# Mutating an antibody Fv against a PWI domain-containing protein

The target is a PWI domain-containing protein from Flavobacteriales: MPSFVRPMFHYTKSVLEKVSFDVQLFKKELKKAIQSLLPYELEELRKWLLQFTTEKPELKPFVALIP

Starting Fv, with heavy chain (HC) and light chain (LC) each numbered sequentially: VH: QVQLVQSGAEVKKPGASVKVSCKASGYTSTYAMINWVRQAPGQGLEWMGEIFLFNGSTYYDEKFQGRVTMTRDTSISTAYMELSRLRSDDTAVYYCARGKNFLLDDLEYWGQGTTVTVSS VL: DIQMTQSPSFLSASVGDRVTITCRASQSVRNDVAWYQQKPEKAPKRLIYKASNLDSGVPSRFSGSGSGTEFTLTISSLQPEDFATYYCQQADADPITFGQGTKLEIK

In silico complex, binder last:
Amino acid sequence: MPSFVRPMFHYTKSVLEKVSFDVQLFKKELKKAIQSLLPYELEELRKWLLQFTTEKPELKPFVALIP
Amino acid sequence: QVQLVQSGAEVKKPGASVKVSCKASGYTSTYAMINWVRQAPGQGLEWMGEIFLFNGSTYYDEKFQGRVTMTRDTSISTAYMELSRLRSDDTAVYYCARGKNFLLDDLEYWGQGTTVTVSS
Amino acid sequence: DIQMTQSPSFLSASVGDRVTITCRASQSVRNDVAWYQQKPEKAPKRLIYKASNLDSGVPSRFSGSGSGTEFTLTISSLQPEDFATYYCQQADADPITFGQGTKLEIK
């Protein structure tokens, strides 16, 4: 069942990781992801982001904005 | 209710600096992304940059890079915009503004504006 | 940077007229355009967001449309209180950018 997400979802995670050093770039890419991902993919993104930001306090507030 | 309240009018000489404050009140003010927009007399709106109150992260328009500094004081939910080496064409009303949340840049809430006059 | 080009720069019309203001983006901004009304000595007030969504409290005579690179603001029946300057703004990419404005005069 891990193949329910589209390849674009994995690309999106990769981009977010790459830009995680810069809050403004992260904001920009997260906004794009929220607009383009399917509801199930957004649920998976929220889970991933919660874990990804565990030790990234500058990015932790973004978890609450994923629908 | 979200409100943005700015500091009062300033008169400056060329070469000086000005620092304008913008106090955010209402819910979630700690996470606000405060945008600064200026308007010269009779002119349009010009975006200067933004600051994330949570951590102080900034993005400046290239036109202002090197002259603008945006800071914040989270204990009082206040953003600051400082513009240095002022010129007469920096005479403008300076607004702070924000979206509904910190991802959004379609600016729902605006401060009342701060008039900065730069004259010899 | 994405340039927003607004037309016309000045518009004179009578009460009851239908007016249309156009904004063109130099590249696609999807639907992420807002429209603002500004009256003299006041801060801008957002009317429309995401191209077509009317803000709460904005009269229904205001409407927005468009996507990609071309956007319009329409006032279906102009009222005396609609004397103002109108701005479009793209919110799709940093730096965010505004159109140069349209000053609407009521005859």

All structures and outcomes here are computed predictions, not laboratory measurements.

## HC Y31Q

Does HC Y31Q raise, lower, or preserve predicted binding to the target?

Prediction: It lowers it. HC Y31, in CDR-H1, rests against target P61, and with glutamine the Fv has no reliably modelled position. Losing the contact between an aromatic ring and proline may contribute. The starting design remains the parent sequence, on which the next mutation is made.

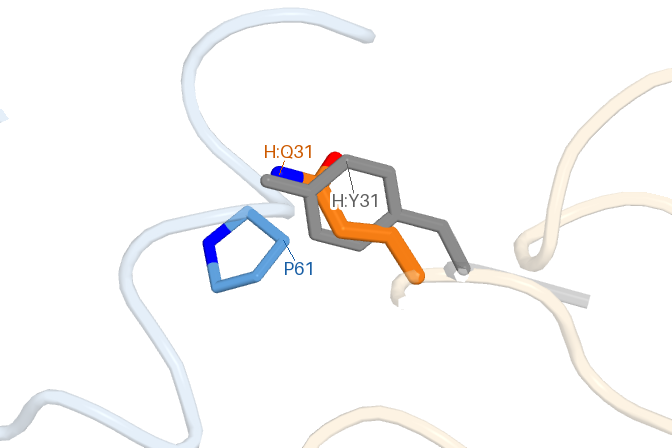
HC Y31Q beside target P61, with the old side chain gray, the new one orange and the target blue. These views use one predicted model apiece and draw its polar contacts as dashes; the text follows the consensus of the predictions, so the two can differ.

## HC F52Y

Is the Fv expected to bind worse after HC F52Y than the parent sequence does?

Prediction: No, it binds far better. The CDR-H2 ring still lies against target V23 and F62, while tyrosine adds packing against target E58 and a hydrogen bond to its backbone. The hydroxyl probably anchors the ring without sacrificing hydrophobic contact. This design becomes the parent sequence.

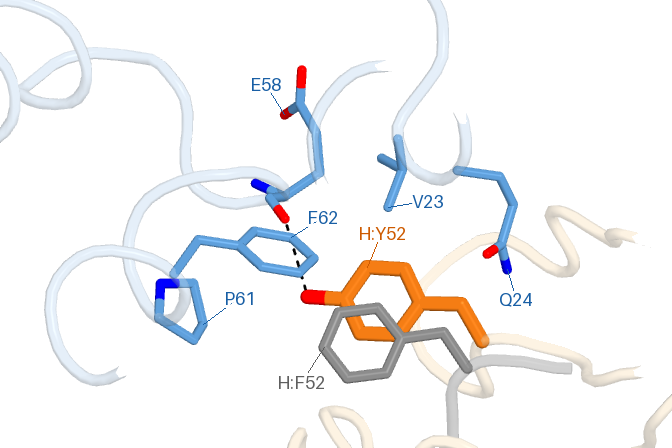
HC F52Y with target V23, Q24, E58, P61 and F62.

## HC F54L

Is predicted binding enhanced by the HC F54L variant?

Prediction: No, it is diminished. In the parent sequence, HC F54 in CDR-H2 spans target loop residues P57 and E58, whereas leucine reaches only E58. The broader ring seems to cover this loop better, and phenylalanine stays.

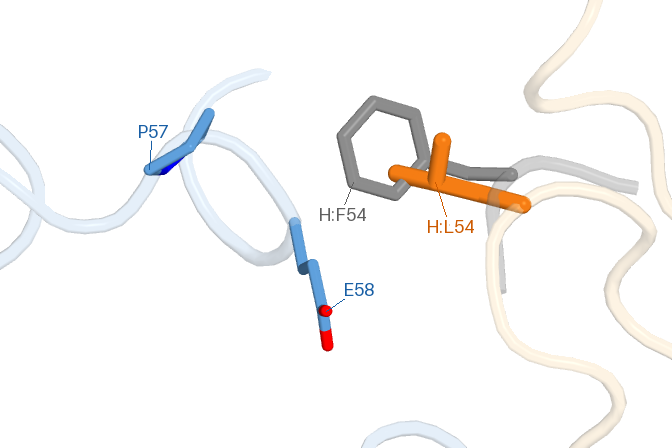
HC F54L beside target P57 and E58.

## HC Y31E/D105N and LC D94E/I96L

Do HC Y31E/D105N and LC D94E/I96L together raise, lower, or preserve predicted binding?

Prediction: They lower it sharply. In the parent sequence, HC Y31 meets target P61, and HC D105 in CDR-H3 forms salt bridges with target K27 and K31. In CDR-L3, LC D94 also pairs with target K31, which LC I96 only grazes. The variant cannot be placed with confidence. Disturbing the charge pairing around these lysines is a possible cause, but no mutation is isolated, and none is kept.

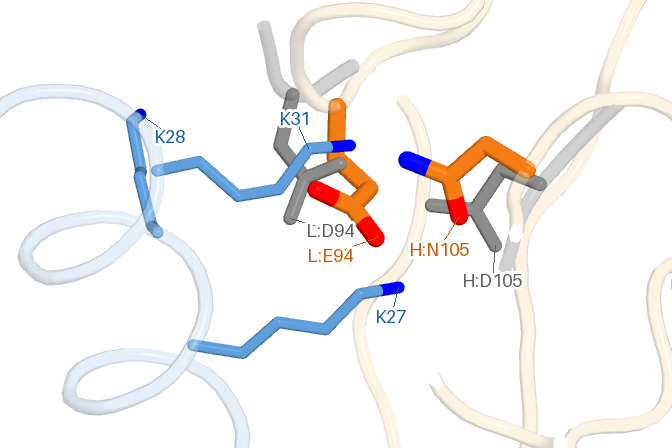
LC D94E and HC D105N overlaid on the parent pose, near target K27, K28 and K31.

## HC Y52F/D105T

Is the Fv expected to bind worse after HC Y52F/D105T than the parent sequence does?

Prediction: Yes, it binds much worse. No dependable complex emerges. HC F52 lacks the hydroxyl that bonds to the backbone of target E58, and HC T105 lacks the charge that pairs with target K27 and K31. The earlier HC F52Y result suggests that the reversion is costly, while threonine's share is unknown. The parent sequence stands.

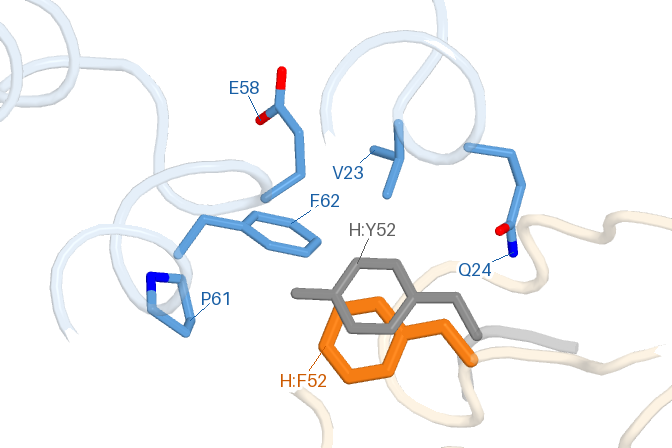
HC Y52F overlaid on the parent pose, near target V23, E58 and F62.

## HC M33F/F102L

Is predicted binding enhanced by the HC M33F/F102L variant?

Prediction: Yes, it is enhanced. In CDR-H1, HC M33 touches target Q24 and F62, while its replacement lies against target V23, Q24 and K27. In CDR-H3, HC F102 has no persistent contact in the parent sequence, but leucine settles against target P61 and F62. Better hydrophobic fit is plausible, though neither mutation can be credited alone.

Elsewhere, HC S57 gains a hydrogen bond to target Q24, and HC N101 and L103 gain contact with target L65 and K31, respectively. HC L103 leaves target P61, LC D92 loses its hydrogen bond to target Q35, and LC D94 loses its salt bridge to target K31. Both mutations enter the parent sequence.

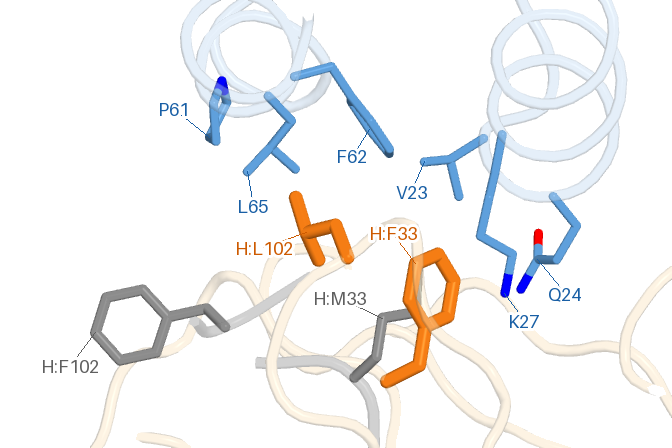
HC M33F/F102L with target V23, Q24, K27, P61, F62 and L65.

## HC F33D/D105F and LC D32N/D92I

Do HC F33D/D105F and LC D32N/D92I together raise, lower, or preserve predicted binding?

Prediction: They lower it greatly, and the Fv's placement becomes uncertain. The mutations remove the HC F33 ring from target V23, Q24 and K27, the HC D105 charge from target K27 and K31, and the LC D32 charge, in CDR-L1, from target K31. LC D92 has no stable contact to lose. Giving up packing and charge pairing together probably explains the drop, and the design is set aside.

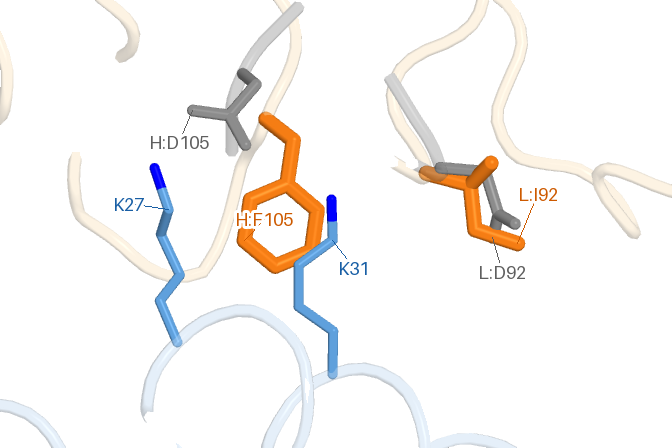
HC D105F and LC D92I overlaid on the parent pose, near target K27 and K31.

## HC S57H/N101V

Is the Fv expected to bind worse after HC S57H/N101V than the parent sequence does?

Prediction: Yes, it binds far worse. HC S57 in CDR-H2 hydrogen-bonds with target Q24, and HC N101 in CDR-H3 touches target L65. The variant docks differently, with histidine against target P61 and valine lacking a regular partner. Histidine may be too large for serine's place, though the mutations are not tested separately. Neither is retained.

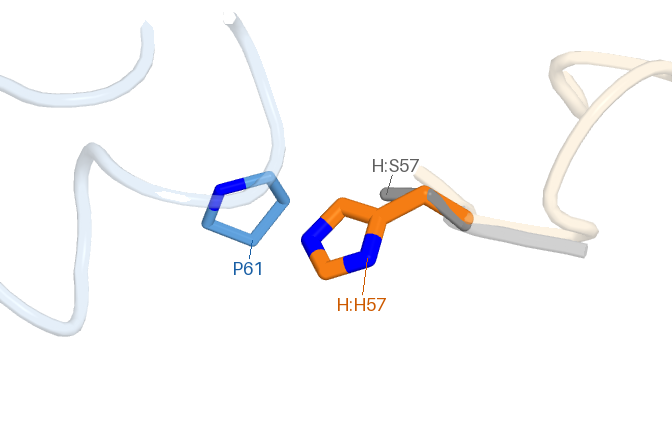
HC S57H near target P61, with the parent Fv overlaid on the new pose.

## HC Y31E/D105N/L107F and LC A93D

Is predicted binding enhanced by combining HC Y31E/D105N/L107F with LC A93D?

Prediction: Yes, it is enhanced. LC A93 in CDR-L3 makes no lasting contact, but aspartate lies against target K28 and forms a salt bridge with it. HC E31 keeps tyrosine's contact with target P61. HC D105N trades salt bridges to target K27 and K31 for a hydrogen bond to K27, and HC position 107 has no consistent partner before or after. HC F33 also gains target F62, and HC L102 gains target L65.

Pairing with another lysine may offset the lost bridges, although no mutation is isolated. HC Y31E/D105N also appears in an earlier design that fares far worse, so the accompanying sequence evidently matters. All four mutations join the parent sequence.

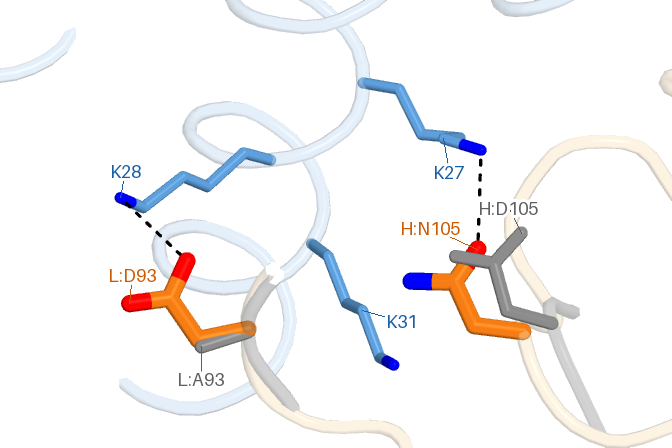
HC D105N and LC A93D with target K27, K28 and K31.

## HC E108L

Does HC E108L raise, lower, or preserve predicted binding?

Prediction: It roughly preserves it. Neither glutamate nor leucine at this CDR-H3 position engages the target consistently, which probably explains why losing the charge matters little. The parent sequence keeps glutamate.

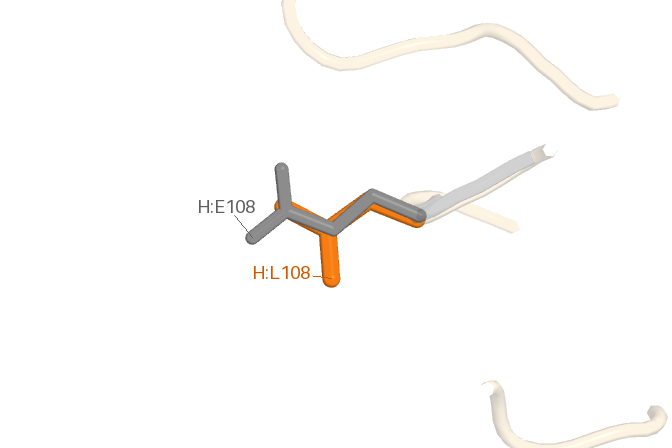
HC E108L, with no target residue near enough to draw.

## HC F33D/Y52F/L102V and LC V29I

Is the Fv expected to bind worse after HC F33D/Y52F/L102V and LC V29I than the parent sequence does?

Prediction: Yes, it binds much worse. HC D33 gains a salt bridge to target K27 but gives up the ring's packing against target V23, Q24, K27 and F62. HC F52 touches target V23 and F62, without tyrosine's bond to target E58. HC V102 keeps target F62 but exchanges target P61 and L65 for K27. LC position 29, in CDR-L1, stays unengaged.

The hydrogen bond from HC N105 to target K27 and the salt bridge from LC D32 to target K31 also disappear. The new contacts apparently cannot repay these combined losses, and the parent sequence is unchanged.

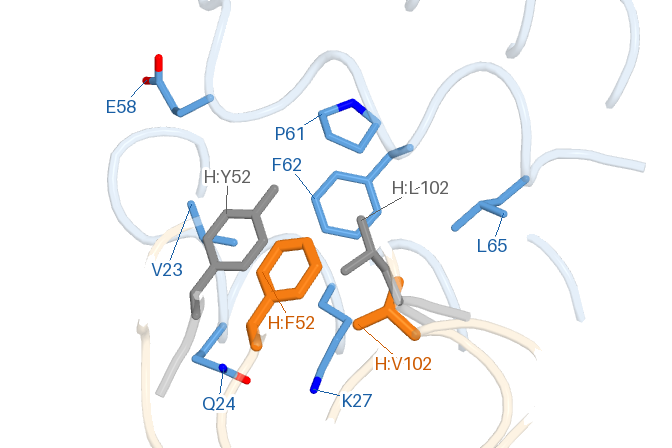
HC Y52F/L102V with target V23, K27, E58, P61, F62 and L65.

## HC F33Y/Y52V/T58S and LC D32G

Is predicted binding enhanced by combining HC F33Y/Y52V/T58S with LC D32G?

Prediction: No, it is greatly diminished, with no trustworthy binding geometry. HC V52 cannot reproduce tyrosine's hydrogen bond to target E58, and LC G32 cannot form a salt bridge with target K31. These losses seem likelier causes than adding a hydroxyl to the HC F33 ring or trimming HC T58, which only brushes target Q24, but the effects cannot be separated. Nothing carries forward.

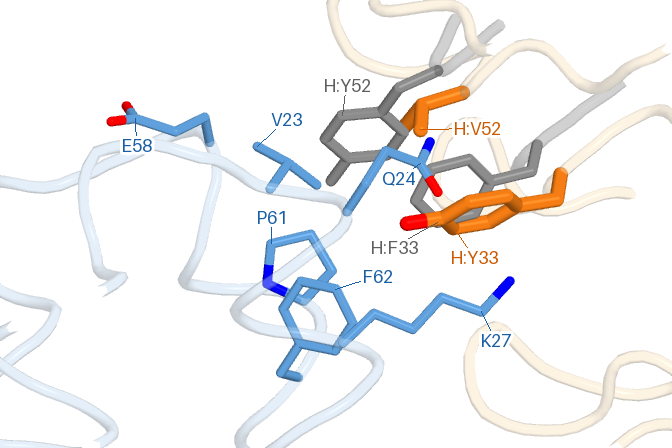
HC F33Y/Y52V with target V23, Q24, K27, E58, P61 and F62.

## LC D94E

Does LC D94E raise, lower, or preserve predicted binding?

Prediction: It leaves it about the same. LC D94 has no sustained contact in the current parent sequence, while the longer glutamate forms a salt bridge with target K27. That lysine already has HC E50 and N105 as partners in the parent, so another may add little. Aspartate stays.

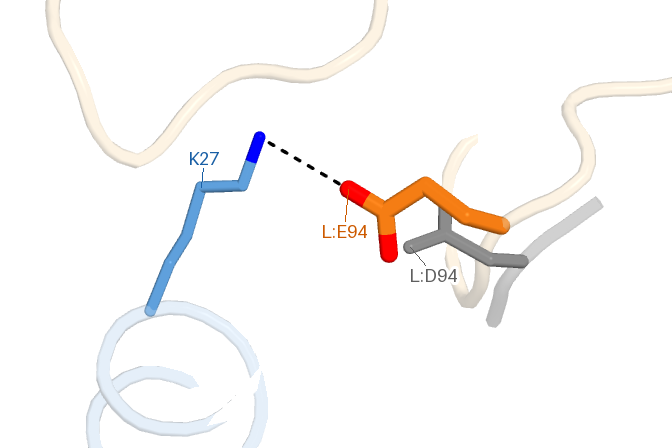
LC D94E beside target K27.

## HC N105W and LC A91Y

Is the Fv expected to bind worse after HC N105W and LC A91Y than the parent sequence does?

Prediction: Yes, it binds far worse. HC W105 lies against target K27 and K31 but loses asparagine's hydrogen bond to K27. In CDR-L3, the backbone hydrogen bond from LC A91 to target K31 gives way to a glancing contact. HC F33 also loses target V23 and Q24, and HC L103 loses target F62, suggesting that the added bulk disrupts neighbouring packing. Both mutations are dropped.

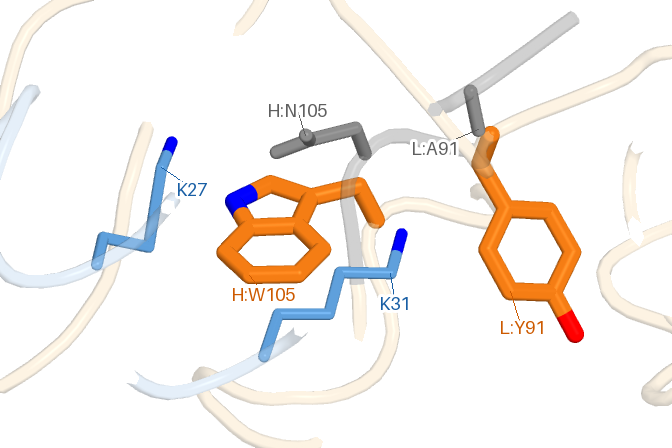
HC N105W and LC A91Y with target K27 and K31.

## HC E50F/N101Y

Is predicted binding enhanced by the HC E50F/N101Y variant?

Prediction: No, it is strongly diminished, and the complex cannot be modelled reliably. HC E50F removes a CDR-H2 salt bridge to target K27, while HC N101Y puts a large ring where asparagine meets target L65. Lost charge pairing, crowding or both could be responsible. The parent sequence stands.

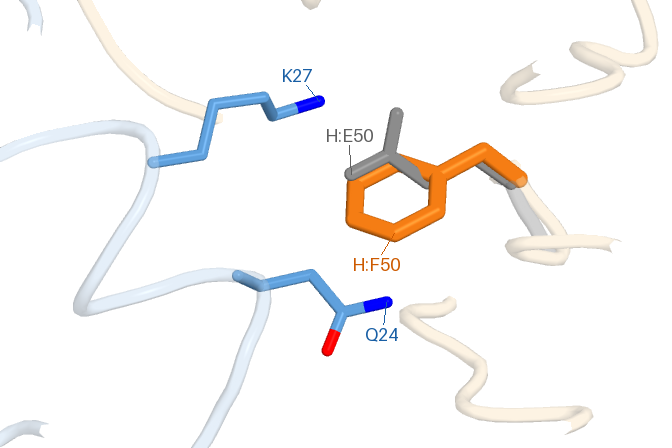
HC E50F overlaid on the parent pose, near target Q24 and K27.

## HC F33L/N101D

Does HC F33L/N101D raise, lower, or preserve predicted binding?

Prediction: It lowers it sharply, leaving no convincing docked arrangement. Leucine may cover target V23, Q24, K27 and F62 less well than HC F33 does, and HC D101 would bring a charge beside hydrophobic target L65. Their separate effects are unknown, and neither is adopted.

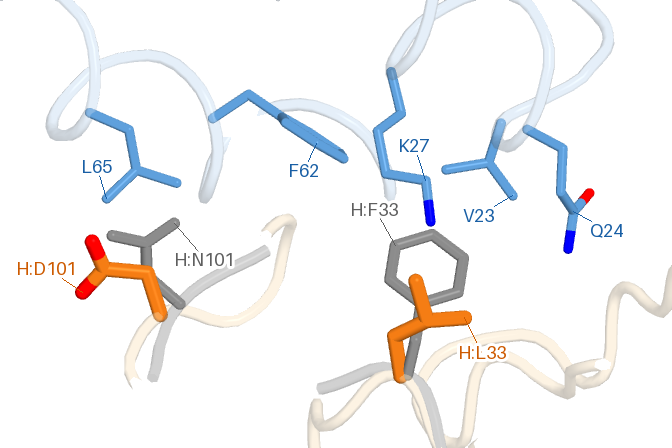
HC F33L/N101D overlaid on the parent pose, near target V23, Q24, K27, F62 and L65.

## HC N101F

Is the Fv expected to bind worse after HC N101F than the parent sequence does?

Prediction: Yes, it binds much worse. Phenylalanine does not keep asparagine's contact with target L65, and neighbouring HC L102 loses target P61, F62 and L65. HC L103 picks up target P61 and HC L104 picks up target L65, apparently without compensating. The ring probably rearranges CDR-H3, so asparagine may help shape this loop. It is retained.

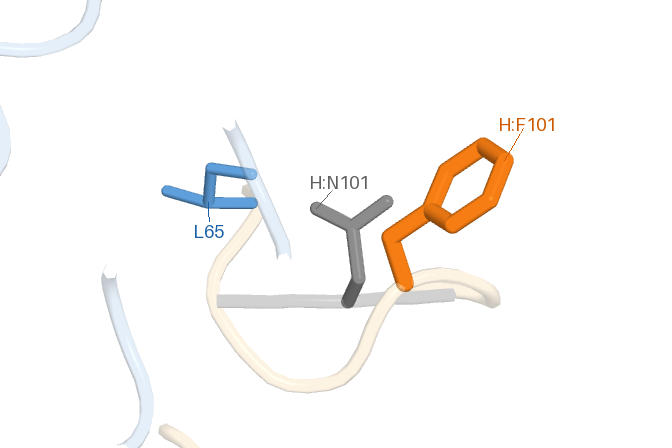
HC N101F beside target L65.

## What the target wants from a binder

The best design carries HC Y31E/M33F/F52Y/F102L/D105N/L107F and LC A93D. Its interface is confidently modelled, and it is predicted to bind far better than the starting Fv.

Final sequence: VH: QVQLVQSGAEVKKPGASVKVSCKASGYTSTEAFINWVRQAPGQGLEWMGEIYLFNGSTYYDEKFQGRVTMTRDTSISTAYMELSRLRSDDTAVYYCARGKNLLLNDFEYWGQGTTVTVSS VL: DIQMTQSPSFLSASVGDRVTITCRASQSVRNDVAWYQQKPEKAPKRLIYKASNLDSGVPSRFSGSGSGTEFTLTISSLQPEDFATYYCQQADDDPITFGQGTKLEIK

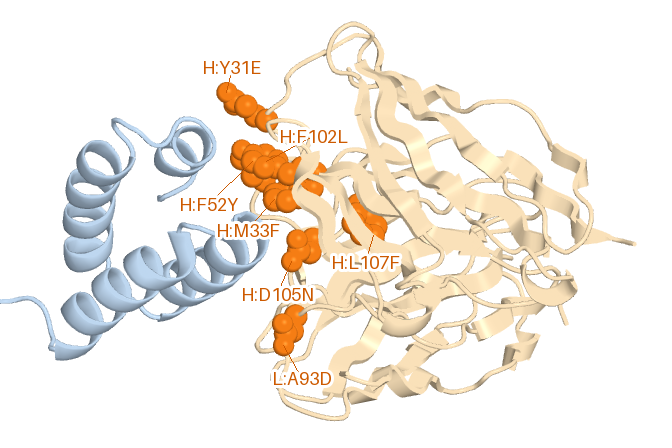
The whole final complex, with the target pale blue, the Fv pale orange and side chains that differ from the start as orange spheres.

The predictions favor aromatic and aliphatic coverage of the target surface around V23, P61, F62 and L65. The clearest preference is for tyrosine at HC 52, whose hydroxyl reaches the backbone of target E58. Phenylalanine is preferred to leucine at HC 54, against target P57 and E58. HC F33 and L102 are favored as a pair, and HC L103 extends the packing to target L30.

Along the target's lysine-rich helix, the favored design places acidic or compact polar groups. HC E50 and N105 meet target K27, LC D93 meets target K28, and LC D32 and the LC A91 backbone meet target K31. HC S57 and LC R30 add hydrogen bonds to target Q24 and Q35, respectively.

The predictions also favor keeping asparagine at HC 101: every design replacing it fares far worse, although only phenylalanine is tested alone. On the evidence of combined mutations, they discourage aspartate at HC 33, bulky rings at HC 57, HC 105 and LC 91, and removal of the acids at HC 50 and LC 32. An extra salt bridge does not by itself ensure better predicted binding, so new contacts are best added with the existing packing and hydrogen bonds intact.